# Minibinder variants against Bacteroidota beta-phosphoglucomutase

The target is beta-phosphoglucomutase from Bacteroidota.

Target sequence: MEAGFAVIFDMDGVLIDNFTWHLLAWETFCKKHRKHISAEEFREHVFGGNNPDHLRYIFGNGISDALIQEYSREKESIYRELYRNQIVPVKGLTEFIHQLKKLNIPLAIATSAERENVDFILDAIQCTGIFDVIVDSSMISKGKPDPEVFLKAALLLDKKPENCIIFEDSLKGIEASLRAGMKVVGVATTHYYAELTEAHKVIPDFSGINPPDLEQLLKNS

Starting binder: MLTIEEKKQKAKAIEERLESFGVFLIEKAKRHVANGSDTKEEAAETAAKDYEAFVEFLLEFFS

All structures and binding effects here are computed rather than measured, and may be mistaken.

## Step 1: p.Phe57Arg

Swapping Phe57 for arginine in the binder's second helix leaves predicted affinity about the same. The phenylalanine rests against target Glu81 and Leu82. Arginine stays on Leu82, hydrogen-bonds to its backbone and reaches target Trp21, but it also sits near the like charge of target Arg84. These effects may offset each other. The starting binder remains the template, meaning the best design so far, on which each swap is made.

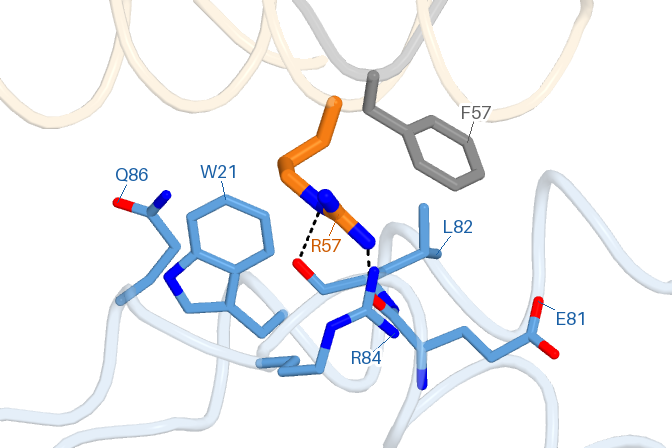
The p.Phe57Arg site, with the old side chain in gray, the new one in orange, and target residues including Trp21, Leu82 and Arg84 in blue. The close-ups each come from a single predicted structure, whose polar contacts are dashed; some don't hold up in repeat predictions, and the text doesn't count them.

## Step 2: p.Arg31Phe

Phenylalanine in place of Arg31, in the binder's first helix, makes a far poorer predicted binder. The arginine hydrogen-bonds to the backbone of target Thr189 and Thr190 and lies along that loop as far as Tyr192. Phenylalanine cannot donate such bonds, which plausibly explains the loss, although the variant cannot be placed reliably on the target. Arg31 stays.

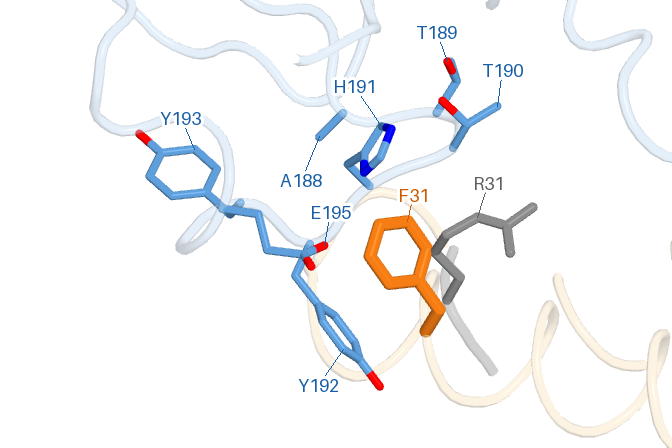
The p.Arg31Phe swap beside target residues Ala188 through Tyr193.

## Step 3: p.Asp38Phe

Predicted affinity hardly moves when Asp38, in the loop between the binder's helices, becomes phenylalanine. A salt bridge to target Lys91 gives way to a glancing contact, while binder His32 and Ser37 gain packing against target Thr189 and Asp205, respectively. The bridge appears dispensable on its own, but the swap is not carried forward.

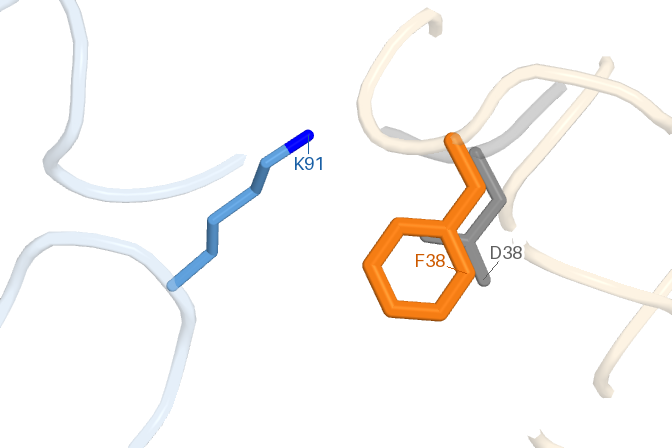
The p.Asp38Phe swap with target Lys91.

## Step 4: p.Glu16Asp

Shortening Glu16 to aspartate in the binder's first helix gives a comparable predicted binder. The glutamate only grazes target Lys31, and aspartate makes no lasting contact, so there seems to be little to lose here. The template keeps Glu16.

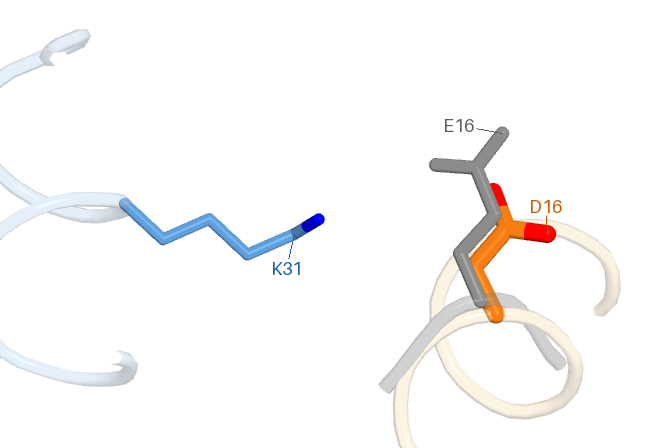
Target Lys31 and the p.Glu16Asp site.

## Step 5: p.Asn35Leu

With leucine replacing Asn35 near the end of the binder's first helix, predicted affinity is much lower. The asparagine hydrogen-bonds to the backbone of target Ala188, His191 and Tyr193 and also nestles against Tyr192. Leucine is similar in size but has no amide to pair with those backbone groups. That is the likely cause, though the modelled complex is too uncertain to show leucine's contacts. The swap is dropped.

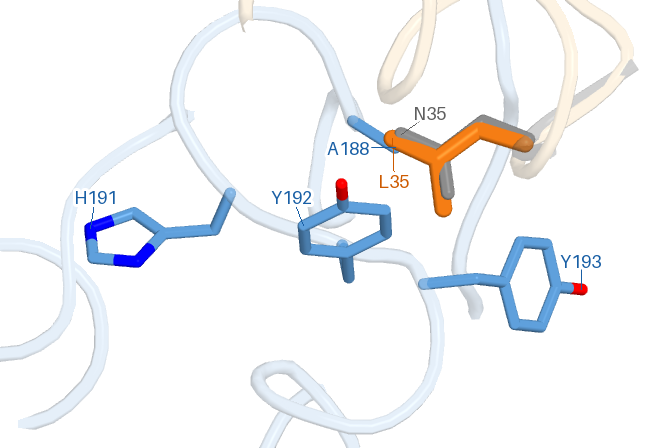
The p.Asn35Leu variant laid onto the template's pose, with target Ala188, His191, Tyr192 and Tyr193.

## Step 6: p.Ser37Phe

Changing Ser37 in the binder's loop to phenylalanine yields a much poorer predicted binder. The serine sits against target Pro204 and hydrogen-bonds to target Asp205, while its backbone bonds to target Lys91. No dependable placement emerges for the variant. A bulky ring may not fit where the small hydroxyl side chain does, and Ser37 is retained.

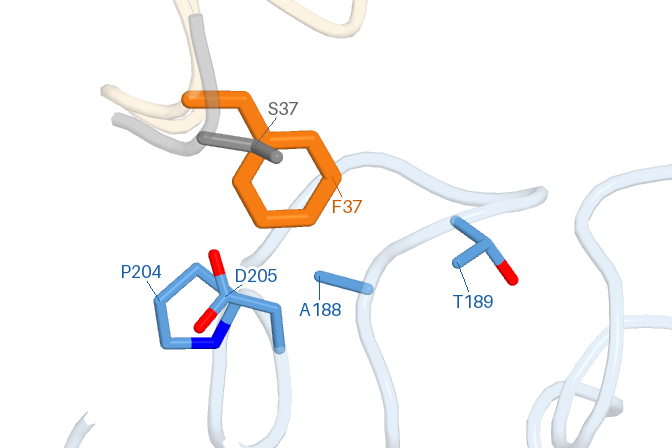
The p.Ser37Phe swap among target Ala188, Thr189, Pro204 and Asp205.

## Step 7: p.Ala34Trp

Tryptophan at binder Ala34, in the first helix, leaves predicted affinity essentially unchanged. Both side chains lean on target Tyr192, and the much larger indole finds no additional partner. The position seems to have room for bulk without rewarding it, and the template keeps alanine.

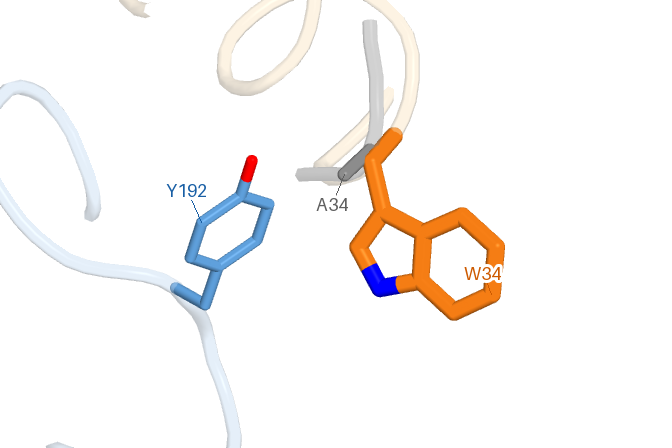
The p.Ala34Trp swap next to target Tyr192.

## Step 8: p.Phe21Trp

Enlarging Phe21 to tryptophan in the binder's first helix makes neither a better nor a poorer predicted binder. Either ring covers Thr20, Trp21 and Leu24 on a target helix. This largely nonpolar patch appears equally well served by both aromatics, and Phe21 stays.

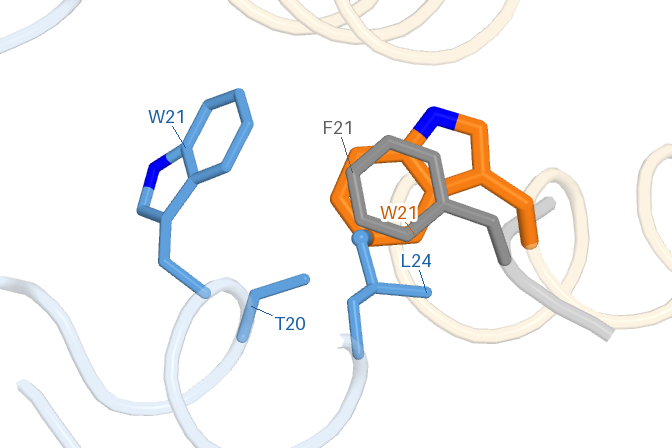
The binder's p.Phe21Trp swap with target Thr20, Trp21 and Leu24.

## Step 9: p.Arg17Ile

When Arg17 in the binder's first helix becomes isoleucine, predicted affinity is much higher. Arginine forms a salt bridge with target Glu27, hydrogen-bonds to target Thr28 and lies against target Lys31. Isoleucine gives up the polar bonds and simply packs against Glu27 and Lys31.

Elsewhere, binder Phe62 now meets target Thr28, binder Phe57 reaches target Ile78, and binder His32 bonds to the backbone of target Thr189. Some contacts lapse, including the salt bridge from the binder's own Glu27 to target Arg43. One reading is that a compact nonpolar side chain suits the aliphatic stems of the target's charged residues and lets the second helix settle closer. The Ile17 variant becomes the template.

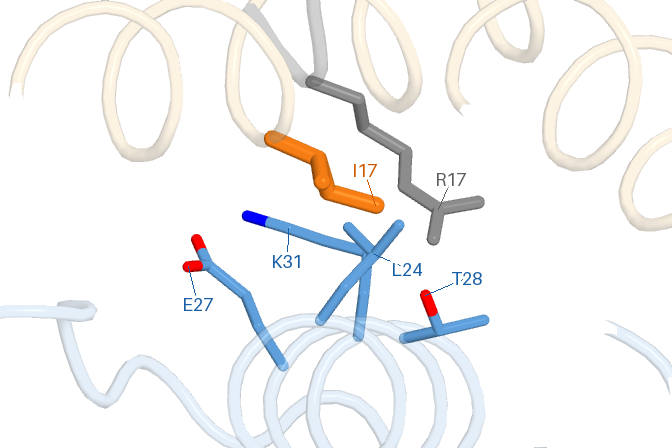
The p.Arg17Ile swap with target Leu24, Glu27, Thr28 and Lys31.

## Step 10: p.Glu27Val

Valine in place of the binder's Glu27, in the first helix, lowers predicted affinity. In the current template this glutamate hydrogen-bonds to target Tyr192, whereas valine holds no consistent contact. It probably lacks the reach and polarity needed, and its branched side chain is also less favorable in a helix. The swap is set aside.

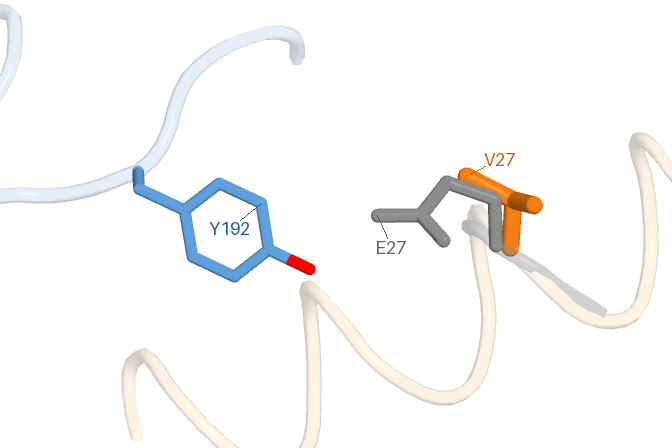
The binder's p.Glu27Val swap with target Tyr192.

## Step 11: p.Asn35Tyr

Putting tyrosine at binder Asn35 produces a far poorer predicted binder. Tyrosine keeps the packing on target Ala188, Tyr192 and Tyr193, adds target Pro204, and still bonds to the Tyr193 backbone. However, the bonds to the Ala188 and His191 backbone disappear, and binder Arg31 and His32 lose contacts with the same target loop. The larger ring seems to disturb a close polar fit, so Asn35 stays.

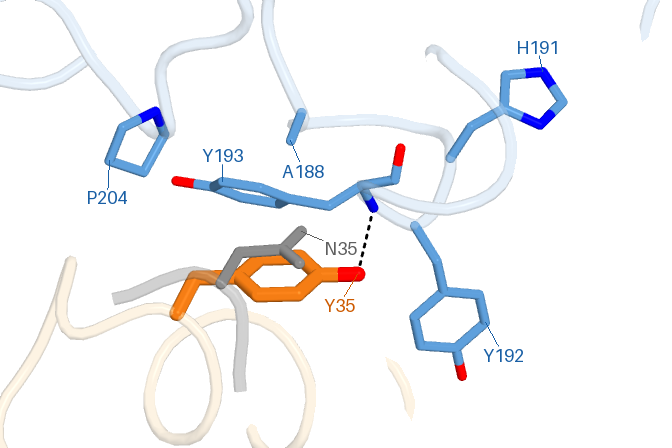
The p.Asn35Tyr swap among target Ala188, His191, Tyr192, Tyr193 and Pro204.

## Step 12: p.Phe54Gly

Reducing Phe54 to glycine in the binder's second helix gives a far better predicted binder. The phenylalanine contacts target Trp21, Leu24 and Leu82, while glycine only brushes Leu24. The gains appear on the first helix: binder Phe21 returns to target Trp21, binder Leu25 meets target Thr20, and binder Glu27 recovers its salt bridge with target Arg43.

Glycine usually costs helix stability and offers almost no packing surface. The ring may therefore have acted as a wedge, touching the target while holding other residues away from it. Gly54 joins Ile17 in the template.

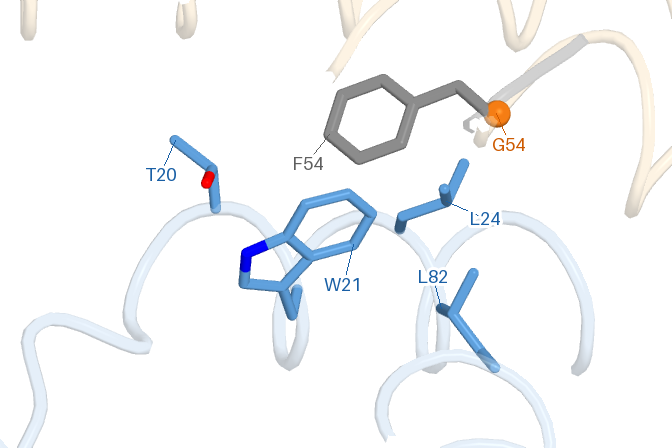
The p.Phe54Gly swap with target Thr20, Trp21, Leu24 and Leu82.

## Step 13: p.Glu42Trp

Predicted affinity stays about level with tryptophan replacing Glu42 in the binder's second helix. The glutamate's salt bridge to target Lys91 is lost, and tryptophan finds no stable partner. Binder Asp38 loses its bridge to Lys91 too, which suggests that pairing with this charge contributes little. The template is unchanged.

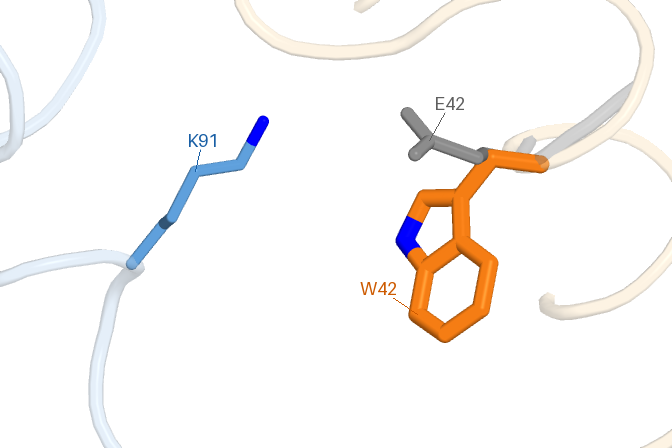
The p.Glu42Trp swap and target Lys91.

## Step 14: p.Leu25Glu

Exchanging Leu25 for glutamate in the binder's first helix results in a similar predicted binder. Glutamate preserves the packing against target Thr20 and adds a hydrogen bond to it. The cost of drawing a carboxylate partly out of water may cancel that gain. Leu25 remains.

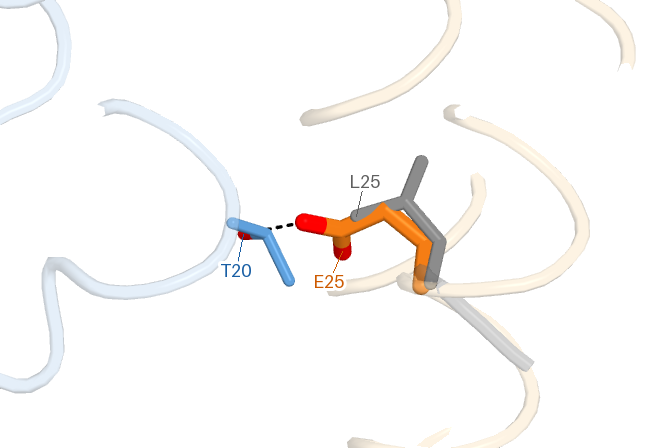
The p.Leu25Glu swap beside target Thr20.

## Step 15: p.Glu16Thr

Threonine at binder Glu16 has no clear effect on predicted affinity. In this template the glutamate both touches target Lys31 and forms a salt bridge with it, and threonine keeps only the packing. As with aspartate earlier, the position appears tolerant. The swap is not adopted.

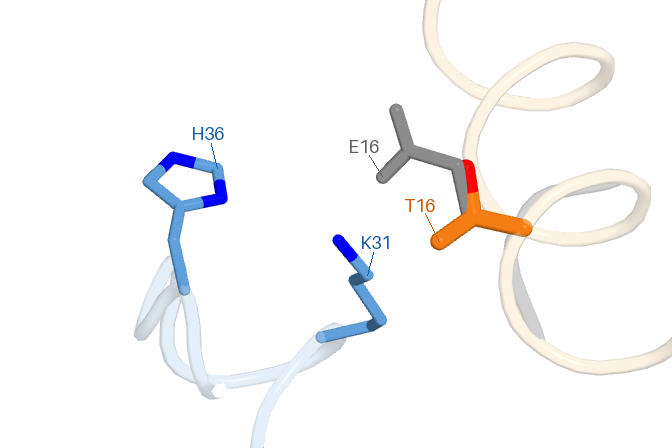
The p.Glu16Thr swap with target Lys31 and His36.

## Step 16: p.Asn35Leu

Leucine at binder Asn35, now on the template carrying Ile17 and Gly54, gives lower predicted affinity. It rests against target Ala188 and Tyr193 but makes none of asparagine's hydrogen bonds to the target backbone. Binder His32 also loses its bond to target Thr189, and binder Ser37 comes away from target Pro204 and Asp205. The drop is smaller than in step 5, perhaps because the rest of the interface now holds the binder in place. Asparagine is kept.

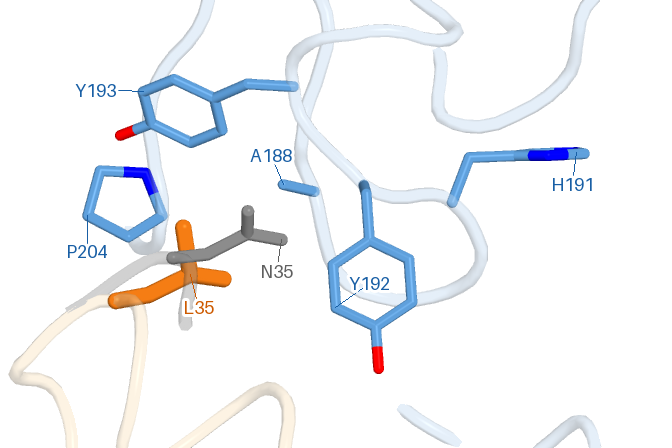
The p.Asn35Leu swap with target Ala188, His191, Tyr192, Tyr193 and Pro204.

## The design with p.Arg17Ile and p.Phe54Gly

The best design of the series carries these two swaps. It is a far better predicted binder than the start, and its interface is modelled with confidence.

Final binder: MLTIEEKKQKAKAIEEILESFGVFLIEKAKRHVANGSDTKEEAAETAAKDYEAGVEFLLEFFS

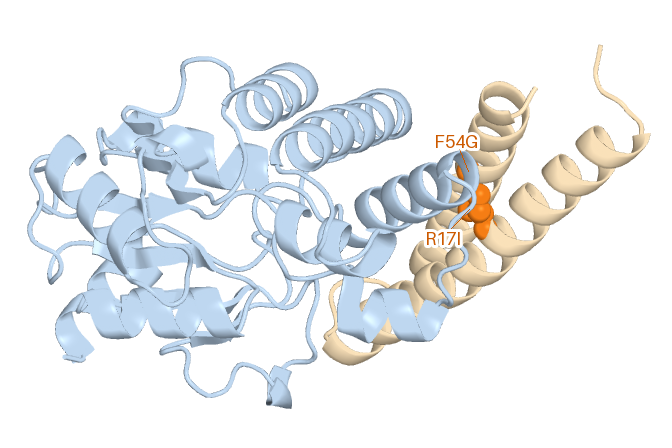
The whole final complex, with the target in pale blue, the binder in pale orange, and the p.Arg17Ile and p.Phe54Gly sites as orange spheres.

## What the predictions favor

Along target Ala188 to Tyr193, the predictions favor polar side chains that bond to the backbone: asparagine at binder position 35 and arginine at 31. They also favor a small serine at binder position 37, beside target Pro204 and Asp205, and glutamate at binder position 27, within reach of target Arg43 or Tyr192. Every nonpolar or aromatic replacement tried at these positions lowers predicted affinity, so such swaps are best avoided.

Against the target helix spanning Thr20 to Lys31, the preference is for nonpolar packing without excess bulk. In the binder, that means isoleucine over arginine at 17, glycine over phenylalanine at 54, and either phenylalanine or tryptophan at 21. Other small residues at 54 are untested. Binder Phe24, Leu58, Phe61 and Phe62 also pack against the target in the final model, but no swap probes them.

Binder positions 16, 25, 34, 38, 42 and 57 accept the swaps tried without a predicted gain, and the salt bridges to target Lys31 and Lys91 appear expendable. Overall, the predictions favor preserving the polar fit around binder Asn35 and leaving room for the helices to pack, rather than adding large side chains.